Client: One lysine on a strand of my target, ribosomal protein uL24 from Lactobacillus, is surrounded by three loops of my antibody Fv.

The target is: MFVKTGDKVKVIAGSEKGKEGTVLSVNVKENRVVVKGVNMIKKATKASASNANGGVVETEGSIHASNVKVIAKAESNKD

The starting Fv is: VH: QITLKESGPTLVKPTQTLTLTCTFSGFSLTTEYTAVSWIRQPPGKALEWLASIEYDDDKEYNPSLKSRLTVTKDTSKNQVVLTMTNMDPVDTATYYCARQRVFTLNYWGQGTLVTVSS VL: DIQMTQSPSSLSTSVGDRVTITCRASQDVDKYVAWYQQKPGKAPKLLIYDASKLHSGVASRFSGSGSGTDFTFTISSLQPEDVATYFCQQSFQAPYTFGQGTKLEIK

The two are predicted to dock like this:
């Protein structure tokens, strides 16, 4: 898979086209990635010790890797 | 040694088109994840990013100026050309080209002052 | 557009002092902040990229920190040659905007 965690990518297709961000995680089997700030979805959460209110949080949903272009590698170069 | 140098007219009349050339050496715009960017700075004011052109010919423009800007490259000549239409006195600034890696501007040309006046 | 608000706008201090300049982004820009030094009549020079990484050949007295919206640039011990204007820039999303600058002078 050409995309790795920590890469900076640009979304090149779909409803998120034009957004940029860092890859947070990669799902190789499904060829999907999670990109910081991209495809924000609302997710219902149950009340717990760490989230006593429960309710709705926003988090990044995955997008297909074919919808991104790597614009900088995680260990991007010196010269 | 990486160097960049801006060239073109230093005086332009309102409504005219500005064409600036960035000639660089010490790197190639065929190297992956390399770009050349154009930035301007009006006298005494903040820097403003204008446009970038990447190794794979992908281009990005400042949306506030997009209708007026065109950037092209000639990798065989190590040159990038900026064209800006319909110049106005408010466009008076020092124009820089810079090498971009990891979206940071790590080497800059000396800049060229372009004055727009009638 | 992402606004970069830089503070203070000017600063006058003594050789050997610790200098701190801050930059606040109007939205989360991850680590994608760079700091530049610009001397009068000269092009900017990159000092710090990715919020905290020192560019090649830059003196170790310069440093940066932060992520998200709040970023800090520090000179640990001010030297006479550090008199300049300093700019932050976000490179998270186009247009890649700069702060308005901090003019640093020696008393």
């Amino acid at each position: 898979m050409f995309v790795k965690t920590g890469d900076k990518v640009k979304v090149i297709a779909g409803s998120e086209k034009g957004k940029e961000g860092t890859v947070l995680s990669v799902n190789v089997k499904e060829n999907r990635v999670v990109v910081k700030g991209v495809n924000m979805i609302k997710k219902a959460t149950k009340a717990s010790a760490s989230n006593a209110n429960g309710g709705v949080v926003e988090t990044e949903g995955s997008i297909h890797a074919s919808n991104v272009k790597v614009i900088a590698k995680a260990e991007s170069n010196k010269d | 040694q990486i160097t960049l140098k801006e060239s073109g007219p230093t005086l332009v009349k309102p409504t005219q088109t500005l064409t600036l050339t960035c000639t660089f050496s010490g790197f190639s715009l065929t190297t992956e994840y390399t770009a050349v960017s154009w930035i301007r700075q009006p006298p005494g004011k903040a820097l403003e990013w204008l446009a970038s052109i990447e190794y794979d010919d992908d281009k990005e423009y400042n949306p506030s100026l997009k209708s007026r800007l065109t950037v092209t490259k000639d990798t065989s000549k190590n040159q990038v050309v900026l064209t800006m239409t319909n110049m106005d006195p408010v466009d008076t600034a020092t124009y820089y080209c810079a090498r971009q890696r990891v979206f940071t501007l790590n080497y800059w040309g000396q800049g060229t002052l372009v004055t727009v006046s009638s | 557009d992402i606004q970069m608000t830089q503070s203070p706008s000017s600063l006058s201090t003594s050789v050997g002092d610790r200098v701190t300049i801050t930059c606040r982004a109007s939205q989360d820009v991850d680590k994608y902040v760079a700091w530049y030094q610009q001397k009068p009549g000269k092009a900017p020079k990159l000092l710090i990229y990715d919020a905290s990484k020192l560019h090649s050949g830059v003196a170790s007295r310069f440093s940066g920190s932060g992520s998200g919206t709040d970023f800090t640039f520090t000179i640990s011990s001010l030297q006479p040659e550090d008199v300049a204007t300093y700019f932050c820039q976000q490179s998270f999303q186009a247009p890649y905007t700069f702060g308005q600058g901090t003019k640093l002078e020696i008393k």

Consultant: That is target K8. Nearby, antibody carboxylates pair with target K10, K36 and K69. All structures and outcomes here are computed predictions, with nothing measured. HC and LC mark the antibody's heavy and light chains, each numbered sequentially.

Client: What do HC Y33R, HC F103I and LC F92L do?

Consultant: Together they are predicted to destabilize the complex. Three aromatic rings go: HC Y33 lies against target V70, I71 and K73, HC F103 against target K8 and I71, and LC F92 against target G21. Lost packing is a plausible cause, but no reliable binding arrangement emerges.

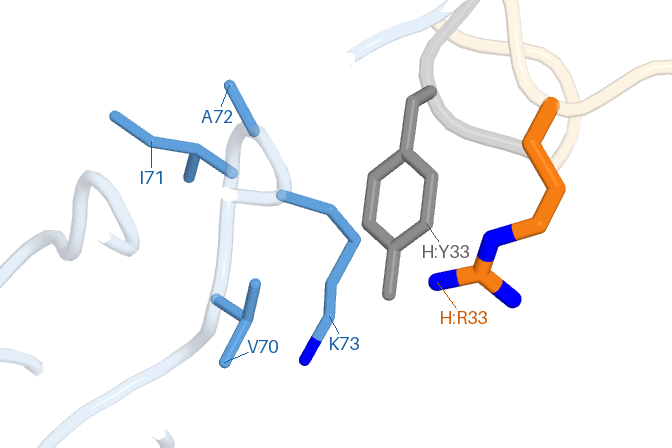
HC Y33R near target V70, I71 and K73, with the old side chain gray, the new one orange and target residues blue. Each close-up shows one of several predicted models, with close polar atoms joined by dashes; some don't hold up in repeat predictions, and the text doesn't count them.

Client: And HC D58Y with LC F92Y?

Consultant: This candidate is expected to be a weaker binder than the start. HC D58, in CDR-H2, forms salt bridges with target K10 and K69, which neutral tyrosine cannot do. Where either tyrosine settles is uncertain.

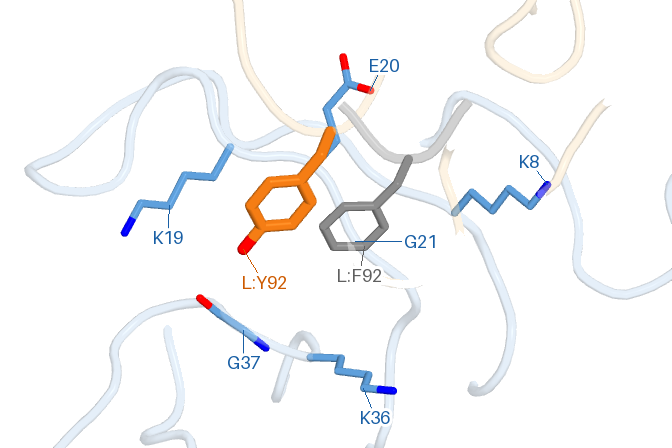
LC F92Y near target K8, E20 and G21.

Client: How about HC Y33Q, HC Y107N and LC Y32G?

Consultant: Replacing these tyrosines is predicted to destabilize the complex. HC Y107 only grazes target D79, but HC Y33 covers the patch around target I71, and LC Y32 rests on target K8 while hydrogen bonding to T22. Those two rings probably matter more, though the new contacts are unresolved.

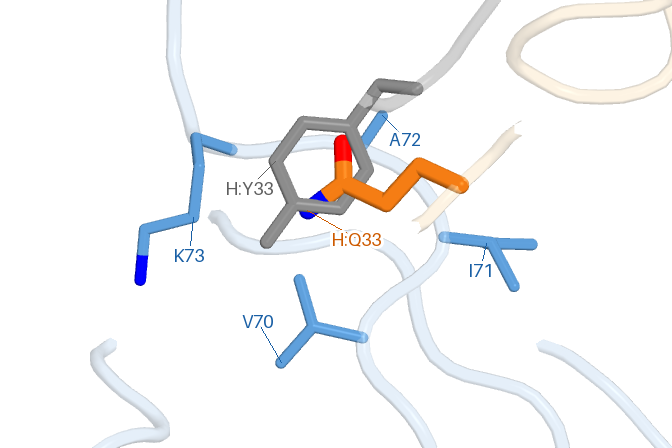
HC Y33Q beside target V70, I71 and K73.

Client: What of HC D56Q, HC R101N and LC D28W?

Consultant: A weaker binder is expected. HC D56 pairs with target K69 and LC D28 with target K36, whereas HC R101 merely brushes target N77 and K78. The candidate cannot be placed reliably, but removing two acids that face lysines is the likely cost.

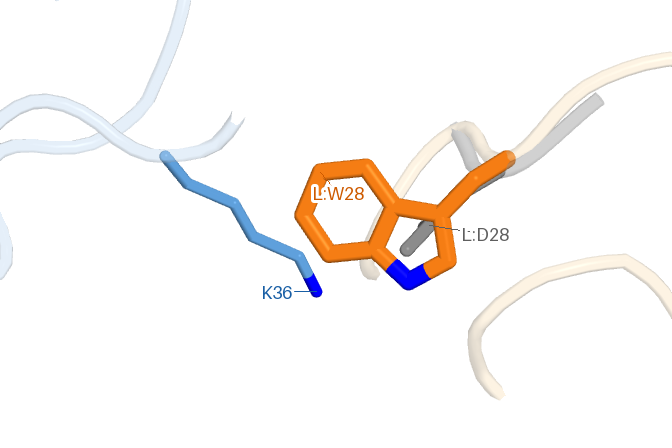
LC D28W beside target K36.

Client: Suppose the mutations are LC Y32S and LC S91T?

Consultant: The pair is predicted to destabilize the complex. Both original residues hold target K8, LC Y32 with its ring and LC S91 through a backbone hydrogen bond. Serine may be too short and branched threonine may crowd the site, although the resulting geometry is unclear.

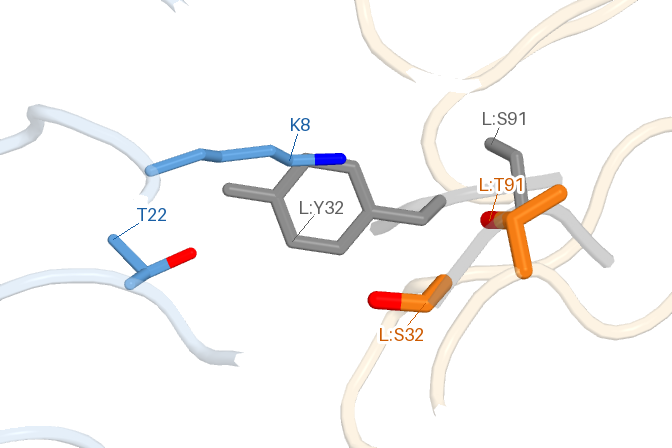
LC Y32S and LC S91T with target K8 and T22.

Client: What happens with HC V102G and LC F92L?

Consultant: This is expected to be a stronger binder, and it becomes the current lead. In CDR-H3, valine's packing against target S76 gives way to glancing contacts with A72, S76 and N77. In CDR-L3, leucine gives up target G21 but keeps the backbone hydrogen bond to K8, which needs no ring. These contacts do not explain the gain.

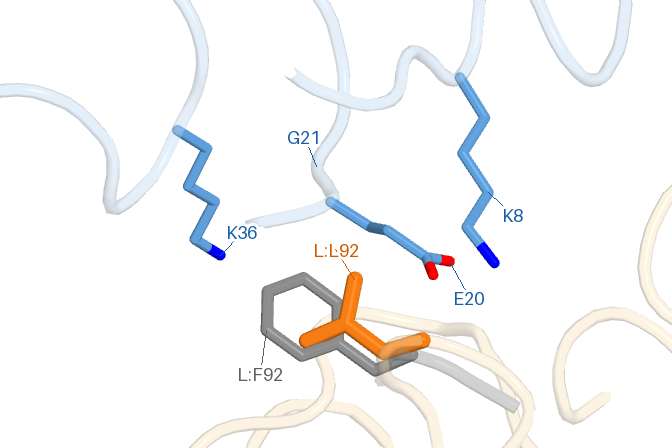
LC F92L near target K8 and G21.

Client: From there, what about HC R99Y, HC Y107W and LC D30Q?

Consultant: They are predicted to destabilize the complex greatly. Tyrosine cannot keep the salt bridge from HC R99 to target D79, tryptophan adds bulk nearby, and glutamine may overshoot the hydrogen bond from LC D30 to target T22. No dependable structure shows which matters.

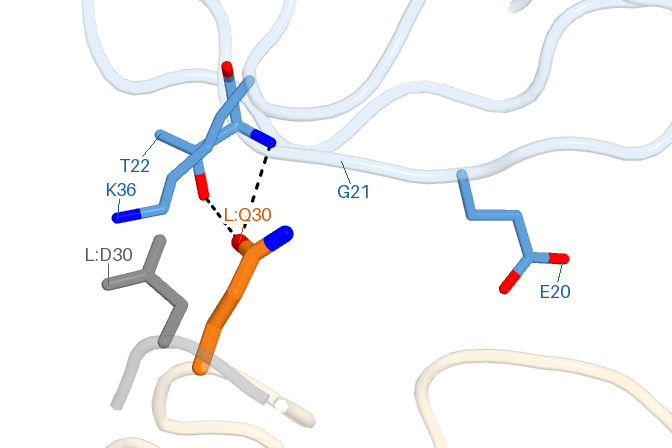
LC D30Q near target T22 and K36.

Client: And HC R99H with LC Y32L?

Consultant: Expect a much weaker binder than the current lead. Histidine, mostly neutral, is probably a poor partner for target D79, and leucine lacks tyrosine's flat face for target K8 and hydroxyl for T22. The new contacts remain undetermined.

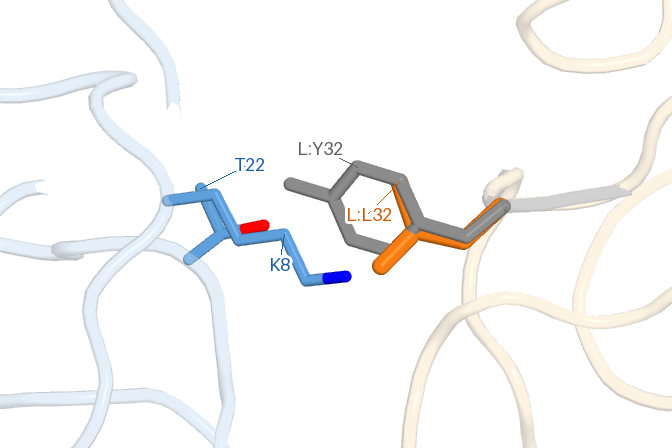
LC Y32L beside target K8 and T22.

Client: How do HC R99E and HC F103Y fare?

Consultant: They are predicted to destabilize the complex. Glutamate could repel target D79, which arginine attracts, while tyrosine adds a hydroxyl to the ring lying on target K8. Without a trustworthy placement, neither can be singled out.

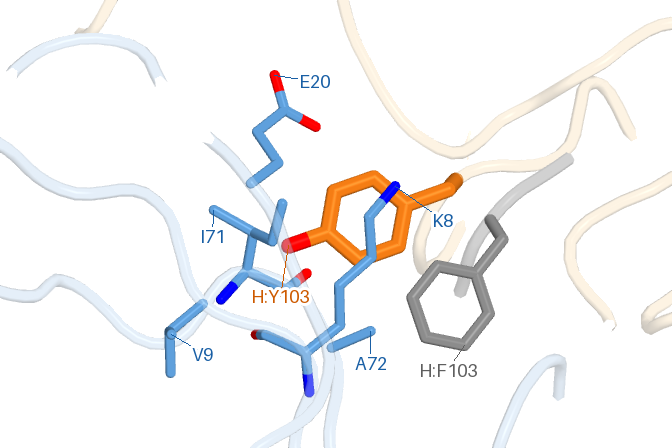
HC F103Y near target K8 and I71.

Client: What about HC R99K, HC G102T and LC S91Q?

Consultant: That candidate is expected to be a far weaker binder. Lysine retains the charge facing target D79, so charge there is not sufficient. The larger side chains might crowd CDR-H3 near target S76 or disturb the backbone bond to target K8, but their fit is uncertain.

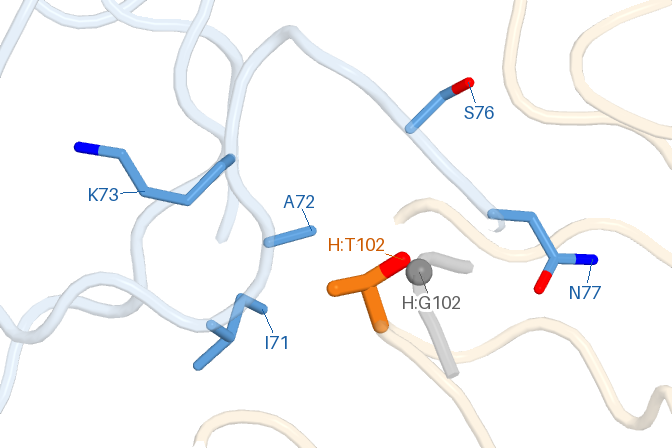
HC G102T near target A72, S76 and N77.

Client: And HC E60R, HC F103T and LC Q93S?

Consultant: These are predicted to stabilize the complex greatly, and all three enter the current lead. HC E60 pairs with target K10 but sits near the like charge of target E20. Arginine instead bridges to E20 and leans on K10, despite the positive charges of K10 and K69. HC T103 still touches target K8, while LC S93 loses hydrogen bonds to the backbone of target G18 and E20. Relieved repulsion from E20 may contribute.

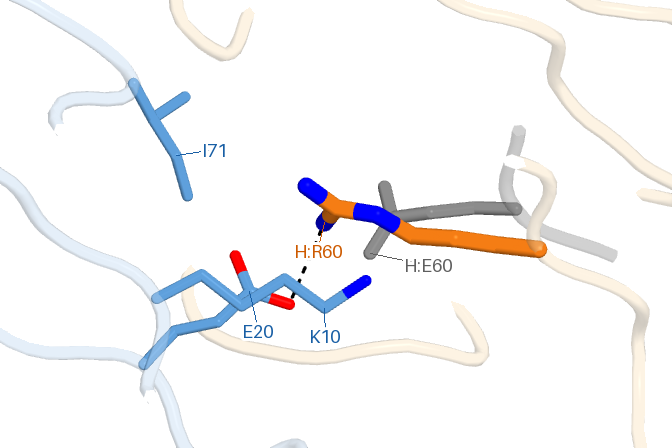
HC E60R with target K10 and E20.

Client: What follows from HC R99E, LC D30N and LC D50I?

Consultant: A much weaker binder is expected. The charge facing target D79 is reversed, and the partner of target T22 becomes neutral. LC D50 has no consistent contact beforehand, though its charge may suit this lysine-rich target. How this candidate would sit is unresolved.

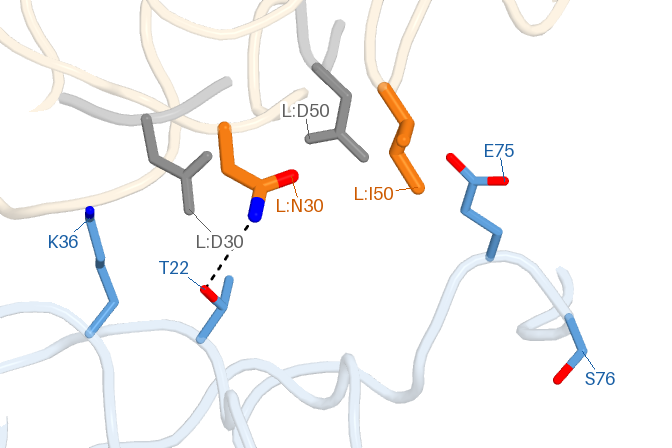
LC D30N and LC D50I with target T22, K36, E75 and S76.

Client: How about HC R60A with LC S93Q?

Consultant: The pair is predicted to stabilize the complex and is carried forward. Alanine makes no lasting contact, giving up the bridge to target E20 but removing a positive charge beside target K10 and K69. The restored glutamine again bonds to the backbone of target G18 and E20. Either change could account for the gain.

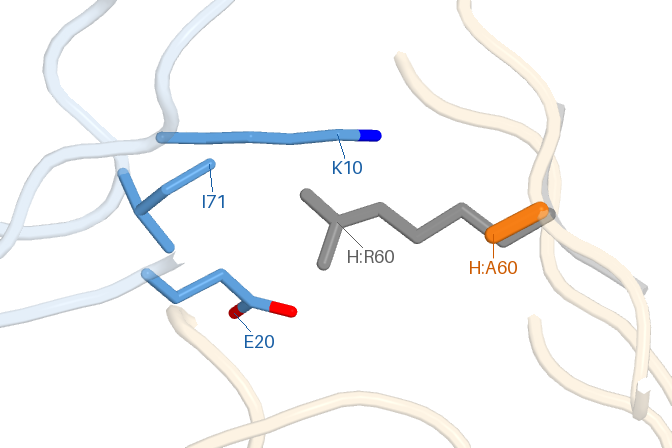
HC R60A with target K10 and E20.

Client: What do LC D30G and LC Q93F do?

Consultant: They are predicted to destabilize the complex severely. Glycine has no side chain to reach target T22, and phenylalanine's ring cannot replace glutamine's bonds to target G18 and E20. Those losses are a likely cause, though no clear binding mode emerges.

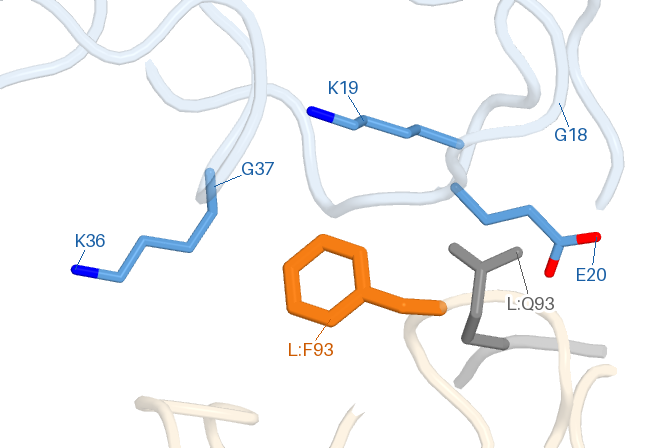
LC Q93F near target G18, K19 and E20.

Client: And HC E54R, HC R99Y and LC D30E?

Consultant: This candidate is expected to be a weaker binder. HC R54 trades a salt bridge with target K69 for a bond to the backbone of target V70 and packing against I71. HC Y99 loses arginine's contact with target D79. LC E30 keeps the bond to target T22 and reaches K36, and LC Q93 gains packing against target E20. The additions apparently fail to repay the losses.

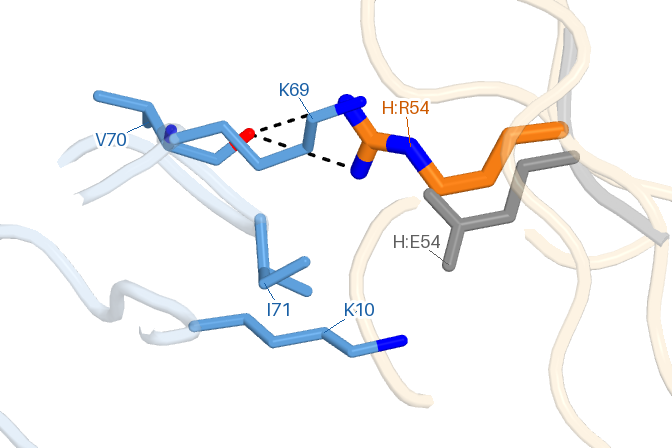
HC E54R near target K69, V70 and I71.

Client: What about LC Y32F with LC A94G?

Consultant: The prediction is that they destabilize the complex. Phenylalanine still lies on target K8 but loses the hydrogen bond to T22, while glycine keeps the backbone bond to target E20. The missing hydroxyl is the visible loss, although glycine may also loosen CDR-L3.

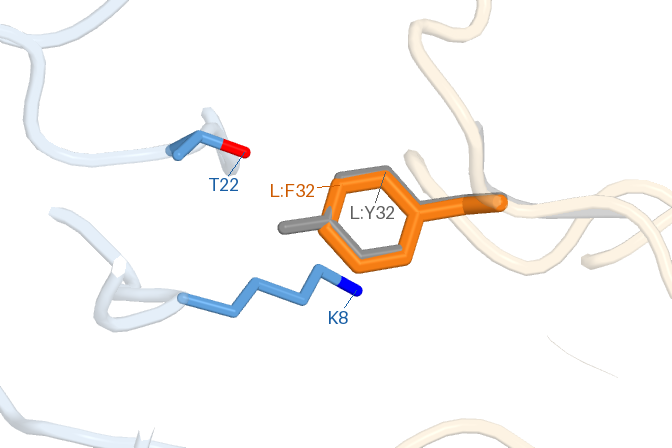
LC Y32F beside target K8 and T22.

Client: Which design comes out best overall?

Consultant: The one carrying HC E60A, HC V102G, HC F103T and LC F92L. It is expected to be a much stronger binder than the start, and its interface is modelled with confidence.

Its sequence is: VH: QITLKESGPTLVKPTQTLTLTCTFSGFSLTTEYTAVSWIRQPPGKALEWLASIEYDDDKAYNPSLKSRLTVTKDTSKNQVVLTMTNMDPVDTATYYCARQRGTTLNYWGQGTLVTVSS VL: DIQMTQSPSSLSTSVGDRVTITCRASQDVDKYVAWYQQKPGKAPKLLIYDASKLHSGVASRFSGSGSGTDFTFTISSLQPEDVATYFCQQSLQAPYTFGQGTKLEIK

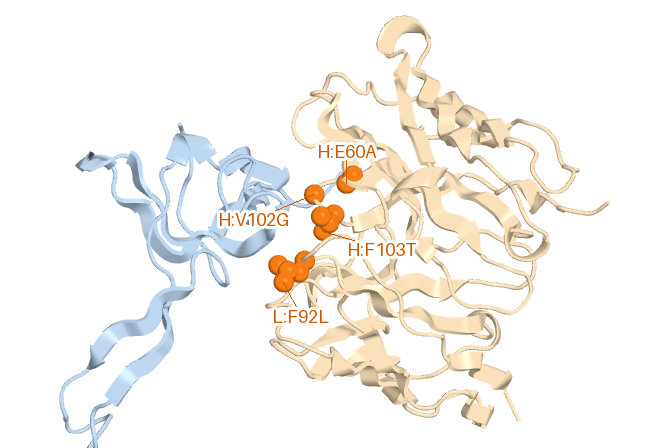
The final complex, with the target pale blue, the binder pale orange and side chains that differ from the start as orange spheres.

Client: So what does this target want from a binder?

Consultant: The predictions favor acids facing its lysines: HC E54, D56 and D58 around target K69 and K10, and LC D28 at target K36. They favor tyrosine at HC 33, over target V70 and I71, and at LC 32, where the ring meets target K8 and the hydroxyl joins LC D30 at target T22. Target K8 also takes hydrogen bonds from HC T103 and, through the backbone, LC S91 and L92. LC Q93, A94 and Y96 supply hydrogen bonds around target E20.

Small residues appear to suit HC 102 and HC 60, the latter lying between opposite target charges, and arginine is best kept at HC 99 near target D79. The predictions argue against stripping the contact tyrosines, neutralizing the acids that hold target K69 and K36, or enlarging LC S91. Since every candidate combines mutations, each single-position preference remains an inference.